A minibinder for a WXG100 family protein

The binder covers a long, largely hydrophobic stretch of helical surface, edged with polar side chains, on a WXG100 family type VII secretion target from uncultured Blautia sp.

Target: MARSAFEIQMDYRNAIRQADSLSEIARELKNTANSGLQDCMAQISTSWTGDNSRAYTQKCTTLKTNIVRSADKLQKTAETIRRIAKNTYDTEMNALSIMQR

Starting three-helix binder: MVEDSLRRKLRDLYEDFYKLIKESSGNDSDPDDVKRLEKALKKFFKLLARIGKLFAQAHEFLEAMEDAMDKSGSPDPKEVKELVEDWEDDLEN

Backbone model:
């Protein structure tokens, strides 16, 4: 039940690694949507014109926008995890210090 | 699952494409443009499939983080849980 300074530090480092992985996934999602999907939609609009093309491309744009919003929420969650990990680390190290007095 | 929700959205877009291009192909469509359109759409769907895999990876990390925070008695698991639930709702709808 009692946790060592080493265990507290390793839990902090592990949480930061996981948050960093989530941030990288969020960045890759946004790059894929804003560059990859957008380039494909531009080609669709060039190759297919008319009211049906505009309606379909609007659906694709809505999906892309939702993907980007979800990636932004994932990034915010990663930032929240980093903040909580730091606060947890500080709290547990302070409690350990008090116990060792 | 998040990946399953994106697969349903992909299927719906694929079906919509065939309905709409069928309505268009006898009126406005250049055959070379149709070939380019099909190629662009195939790439679009490949990128969506990759996006689905990335979201599934993120979901697995988030579930593992939630479990670790619950076991450790983290002071703020509610805030992360709410963000994850909001994120999951976005992807399912």
């Amino acid at each position: 039940m009692a946790r060592s300074a080493f265990e507290i530090q390793m839990d902090y480092r592990n949480a930061i690694r996981q948050a960093d992985s989530l941030s990288e996934i969020a960045r890759e999602l946004k790059n894929t949507a804003n560059s990859g999907l957008q380039d494909c939609m531009a080609q669709i609009s060039t190759s297919w014109t008319g009211d049906n093309s505009r309606a379909y491309t609007q659906k694709c744009t809505t999906l892309k926008t939702n993907i980007v919003r979800s990636a932004d929420k994932l990034q915010k969650t990663a930032e929240t995890i980093r903040r909580i990990a730091k606060n947890t680390y500080d709290t547990e190290m302070n409690a350990l210090s008090i116990m060792q007095r | 699952m998040v990946e399953d929700s994106l697969r349903r959205k992909l299927r719906d877009l694929y079906e919509d494409f065939y309905k709409l291009i069928k309505e268009s192909s006898g009126n406005d469509s250049d055959p070379d443009d149709v070939k380019r359109l099909e190629k662009a759409l195939k790439k679009f769907f490949k990128l969506l499939a990759r996006i689905g895999k990335l979201f599934a990876q993120a979901h697995e990390f988030l579930e593992a983080m939630e479990d670790a925070m619950d076991k450790s008695g983290s002071p703020d698991p509610k805030e992360v849980k709410e963000l994850v639930e909001d994120w999951e709702d976005d992807l399912e709808n």

All structures and effects here come from computational prediction, not measurement. Each mutant is built on the template, the best design so far, and compared with it. Mutations always refer to the binder.

1. What do E23V, D33E and F55Y do to complex formation? It is predicted to be strongly disfavoured. F55 packs against target L29, I67 and S70, while E23 and D33 only graze the target. Burying a tyrosine hydroxyl may be costly, but the mutant has no reliable pose to check.

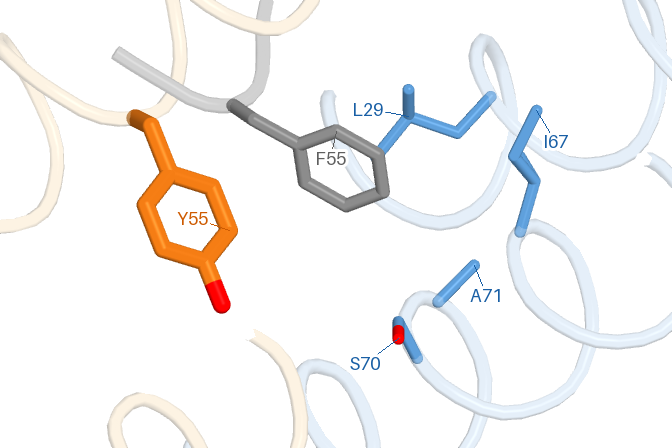
F55Y, overlaid on the template's pose near target L29, I67 and S70, with the old side chain gray, the new orange and the target blue. In every panel, a dashed line is a polar contact in that particular model; the text follows the consensus of the predictions, so the two can differ.

2. How would I51V and L91H change engagement with the target? Predicted engagement weakens. Valine keeps target L29, T32 and I67 but no longer reaches target L37. H91 gains a hydrogen bond to target S70, which may not repay the thinner hydrophobic packing.

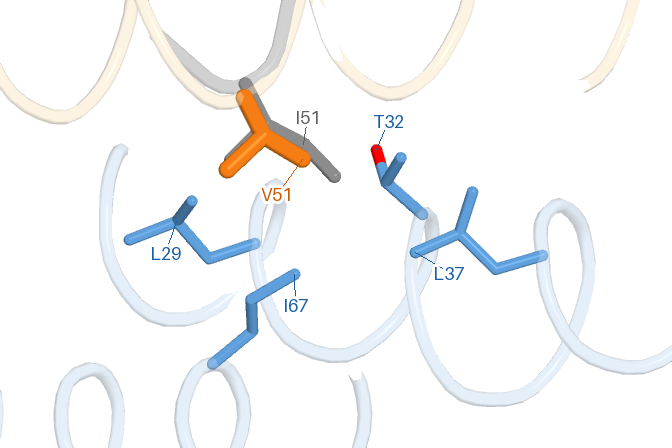
I51V among target L29, T32, L37 and I67.

3. If I introduce A40Y, L62F and D90E, does binding go down? Yes, it is predicted to drop. Y40 packs on target Q43 and I44, F62 adds target T77, and E90 keeps the salt bridges to target R69 and K73. Binder F61 and M65 lose contacts, so the added bulk may unsettle neighbouring packing.

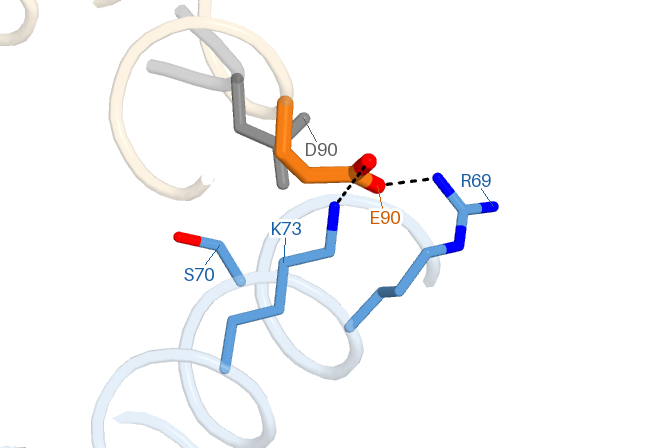
D90E beside target R69, S70 and K73.

4. How do L37Y and A58K affect recognition of the target? Predicted recognition suffers badly, and no dependable pose emerges. In the template, binder L37 meets target I44 and W48, and A58 meets target I25 and L74. Both hydrophobic sites probably suit larger, more polar side chains poorly.

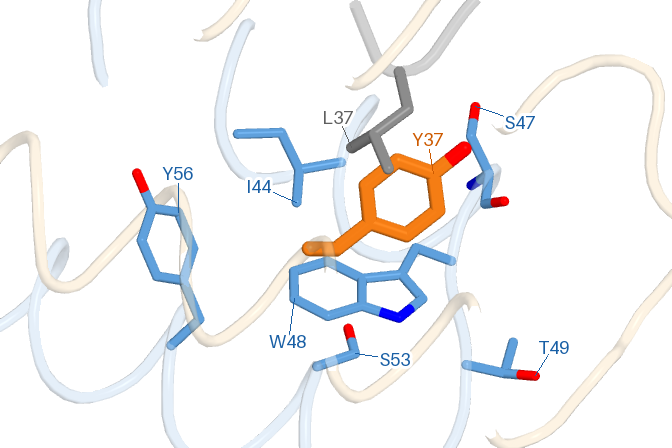
L37Y, overlaid on the template's pose near target I44, S47 and W48.

5. Do I21L and P77A improve complementarity at the interface? Yes, predicted binding improves. L21 packs on target W48 as isoleucine did, and position 77 makes no lasting contact either way. The contacts do not explain the gain, though both new residues generally favour helices. This mutant becomes the template.

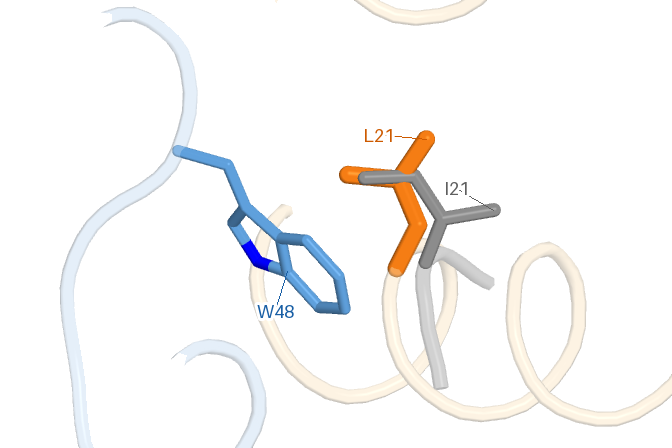
I21L against target W48.

6. What outcome would you predict for L37F, R50L and V80A? Complex formation is expected to be disfavoured. F37 keeps target I44, S47 and W48, and A80 touches target T80. L50 gives up arginine's salt bridge to target E28, one plausible cost, while binder L62 and M69 also lose packing.

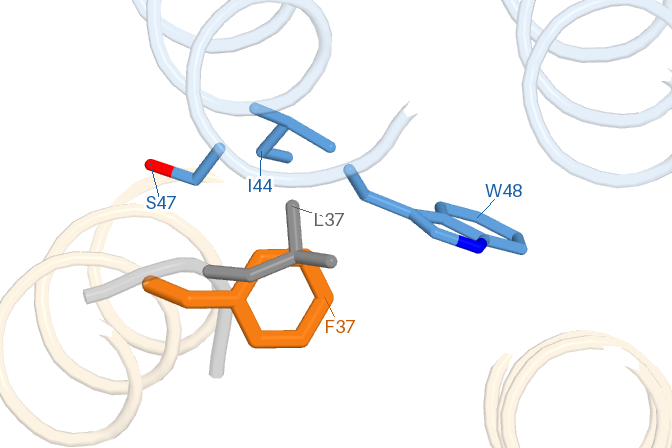
L37F beside target I44, S47 and W48.

7. How would R11E and M65L alter engagement? Predicted engagement is about unchanged, and the template stays. Position 11 has no steady target contact with either charge. L65 keeps target I81 and lets go of target Q18, which binder F61 picks up, perhaps compensating.

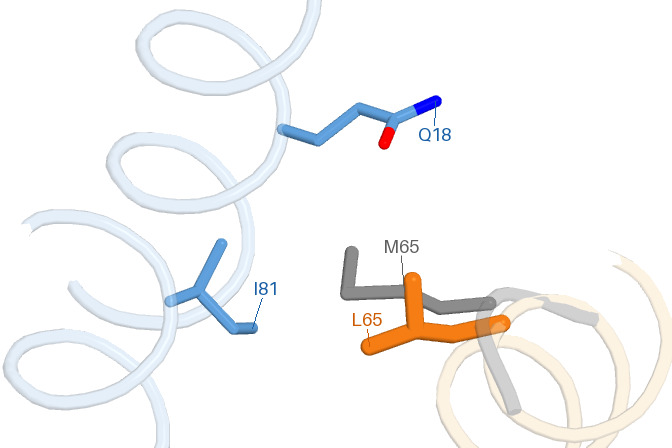
M65L near target Q18 and I81.

8. Does binding go down with E23H, A58F and W87H? Yes, it is predicted to drop sharply. H23 still only grazes target N52. F58 reaches further, to target L22 and T77, but binder L62 loses target L22 and L74, suggesting crowding. H87 trades tryptophan's contacts with target S70 for a hydrogen bond to target T77.

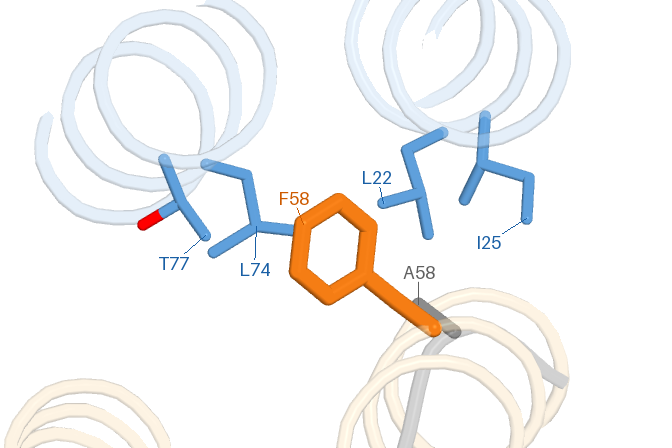
A58F among target L22, I25, L74 and T77.

9. What effect do S24D and W87F have on recognition? In the model it looks essentially the same, so neither is kept. D24 retains the hydrogen bond to target W48 and adds one to target N52. F87 keeps target L74 but loses its hydrogen bond and packing at target S70. Gain and loss may cancel.

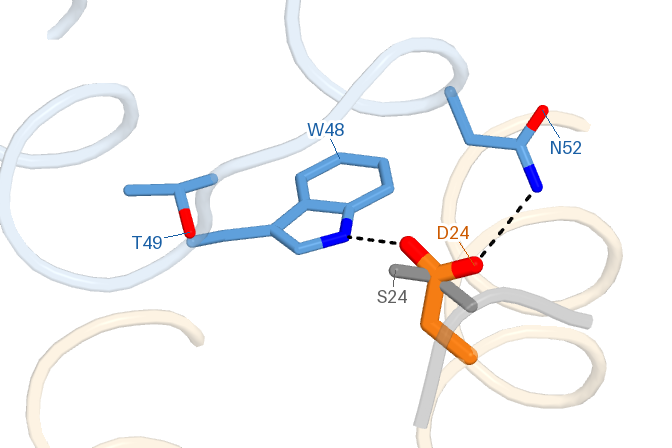
S24D near target W48, T49 and N52.

10. Do S24D, L41H and D90I improve complementarity? Yes, modelled binding improves. D24 again hydrogen-bonds to target W48 and N52, as binder E23 now does to N52. H41 adds packing on target I44 and a hydrogen bond to target Y56. I90 replaces salt bridges with packing on target R69, S70 and K73, plausibly using the long side chains' nonpolar stems. No mutation can be credited alone, and all three enter the template.

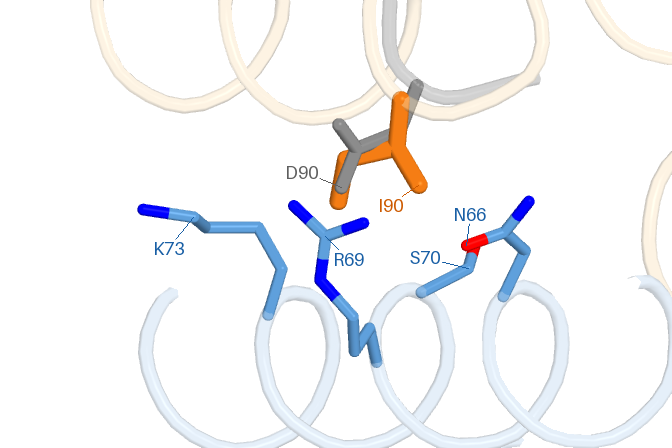
D90I beside target R69, S70 and K73.

11. How does complex formation respond to K9Y, E23A and D24E? It is predicted to be heavily disfavoured. Y9 gains packing on target L63, but A23 and the longer E24 both lose their hydrogen bonds to target N52, as does the backbone of binder L20. This polar network probably depends on side-chain length.

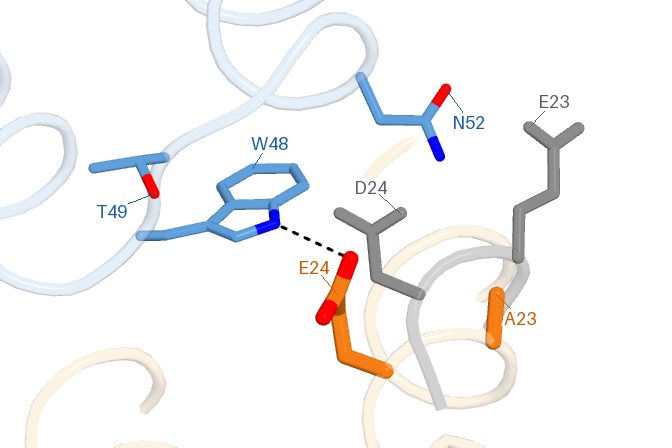
D24E and E23A near target W48, T49 and N52.

12. How would L21V and F44L change engagement? It is predicted to weaken. V21 still touches target W48. L44 holds target L37 and C40 but loses M41 and C60, suggesting that leucine underfills the space the ring occupies.

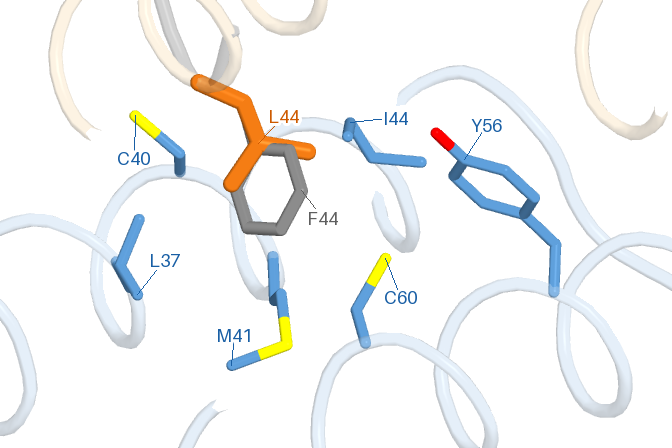
F44L among target L37, C40, M41 and C60.

13. If I introduce K43F, L47Y and L48Y, does binding go down? Yes, the prediction is a drop. F43 loosens lysine's contact with target C40, while Y47 adds that residue and Y48 adds target I67. The extra contacts do not explain the decline, though hydroxyls may fit this nonpolar stretch poorly.

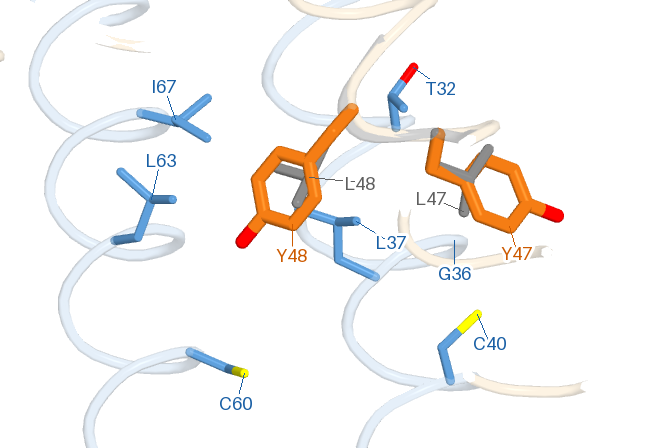
L47Y and L48Y near target T32, L37, C40, L63 and I67.

14. How is recognition affected by L20I and L54P? It is predicted to suffer severely. I20 keeps target W48, N52 and Y56 but loses the backbone hydrogen bond to N52. P54 gives up leucine's packing on target I25, E28 and L29, and a mid-helix proline probably distorts the binder too.

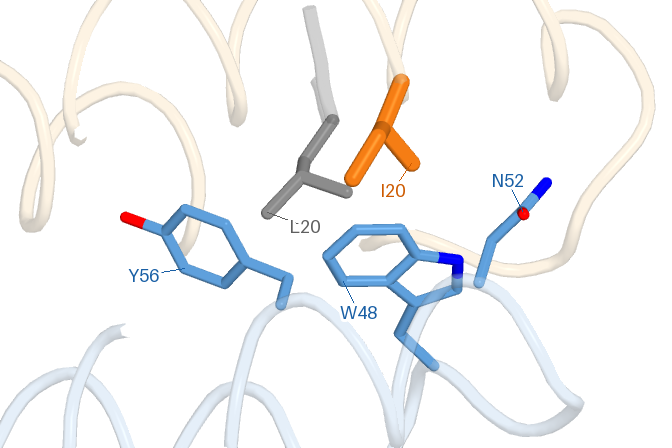
L20I near target W48, N52 and Y56, with the template overlaid on the mutant's pose.

15. Do F45L and A58S improve complementarity? No, predicted binding worsens. Position 45 loses an already faint contact with target Y56. Alanine's packing on target I25 and L74 largely disappears with S58. Since lysine and phenylalanine also appear here in poorer mutants, the site seems to prefer something small and nonpolar.

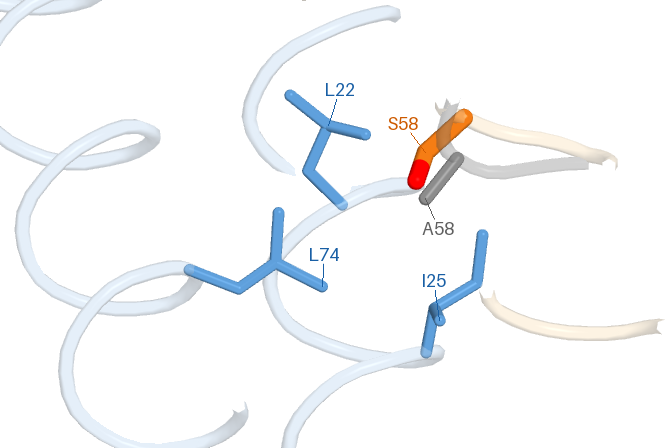
A58S near target L22, I25 and L74.

16. What do L13T and F17H mean for complex formation? It is expected to be greatly disfavoured. L13 packs on target Y56, K59 and C60, whereas threonine just brushes Y56. H17 keeps target Y56 but loses W48. Smaller, more polar side chains probably cover this aromatic patch poorly.

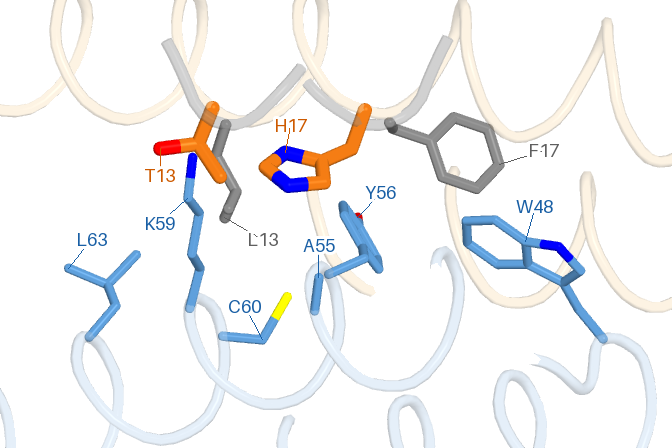
L13T and F17H near target W48, Y56, K59 and C60.

17. How would L13Q, L48H and F55M change engagement? Modelled engagement weakens. Q13 retains only target C60, H48 keeps target L37 and L63, and M55 loses target S70. Reduced packing and polar groups at hydrophobic sites are likely costs.

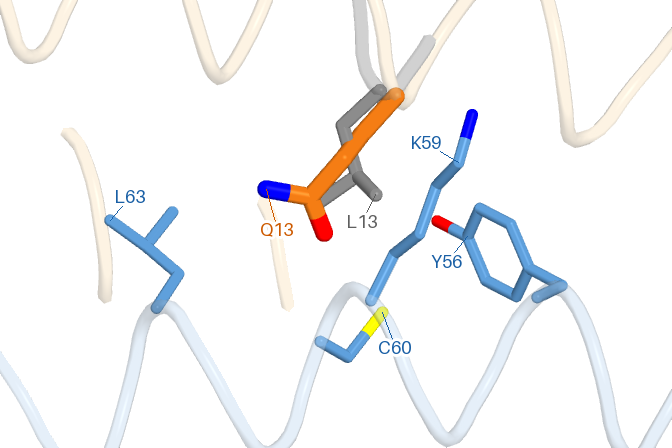
L13Q near target Y56, K59, C60 and L63.

The best design is mutant 10, which carries I21L, S24D, L41H, P77A and D90I. It has a confidently modelled interface and is predicted to bind far better than the starting design.

Final sequence: MVEDSLRRKLRDLYEDFYKLLKEDSGNDSDPDDVKRLEKAHKKFFKLLARIGKLFAQAHEFLEAMEDAMDKSGSPDAKEVKELVEDWEDILEN

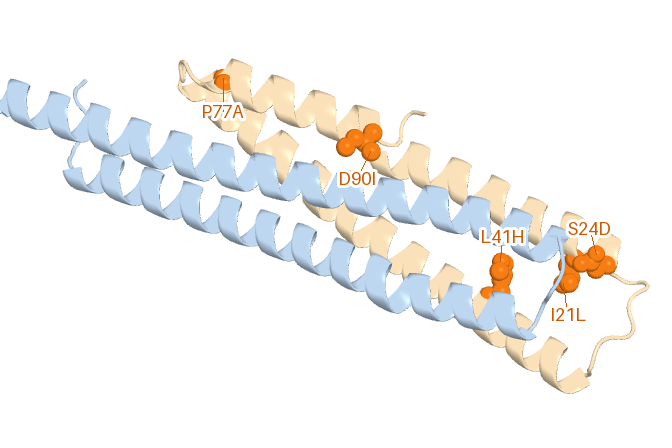
The final complex, with the target pale blue, the binder pale orange and side chains changed from the start as orange spheres.

The predictions favour a closely fitted hydrophobic face, although grouped mutations make each positional preference an inference. Binder L13, F17, L20, L21 and L37 cover the patch around target W48 and Y56. Binder F44, L47, L48, I51, L54 and F55 follow the nonpolar stretch around target L29, L37, C60 and I67, with a small alanine at 58 facing target I25 and L74.

Around this core, the favoured binder residues are E23 and D24 for hydrogen bonds at target N52 and W48, histidine at 41 beside target Y56, and a large aromatic at 87 against target L74. Isoleucine can replace an acid at 90, and positions 11 and 65 appear tolerant. The predictions argue against shrinking or adding polarity to the hydrophobic side chains, adding bulk at 58, breaking the bonds to target N52 and placing proline mid-helix. More contacts alone do not reliably improve predicted binding.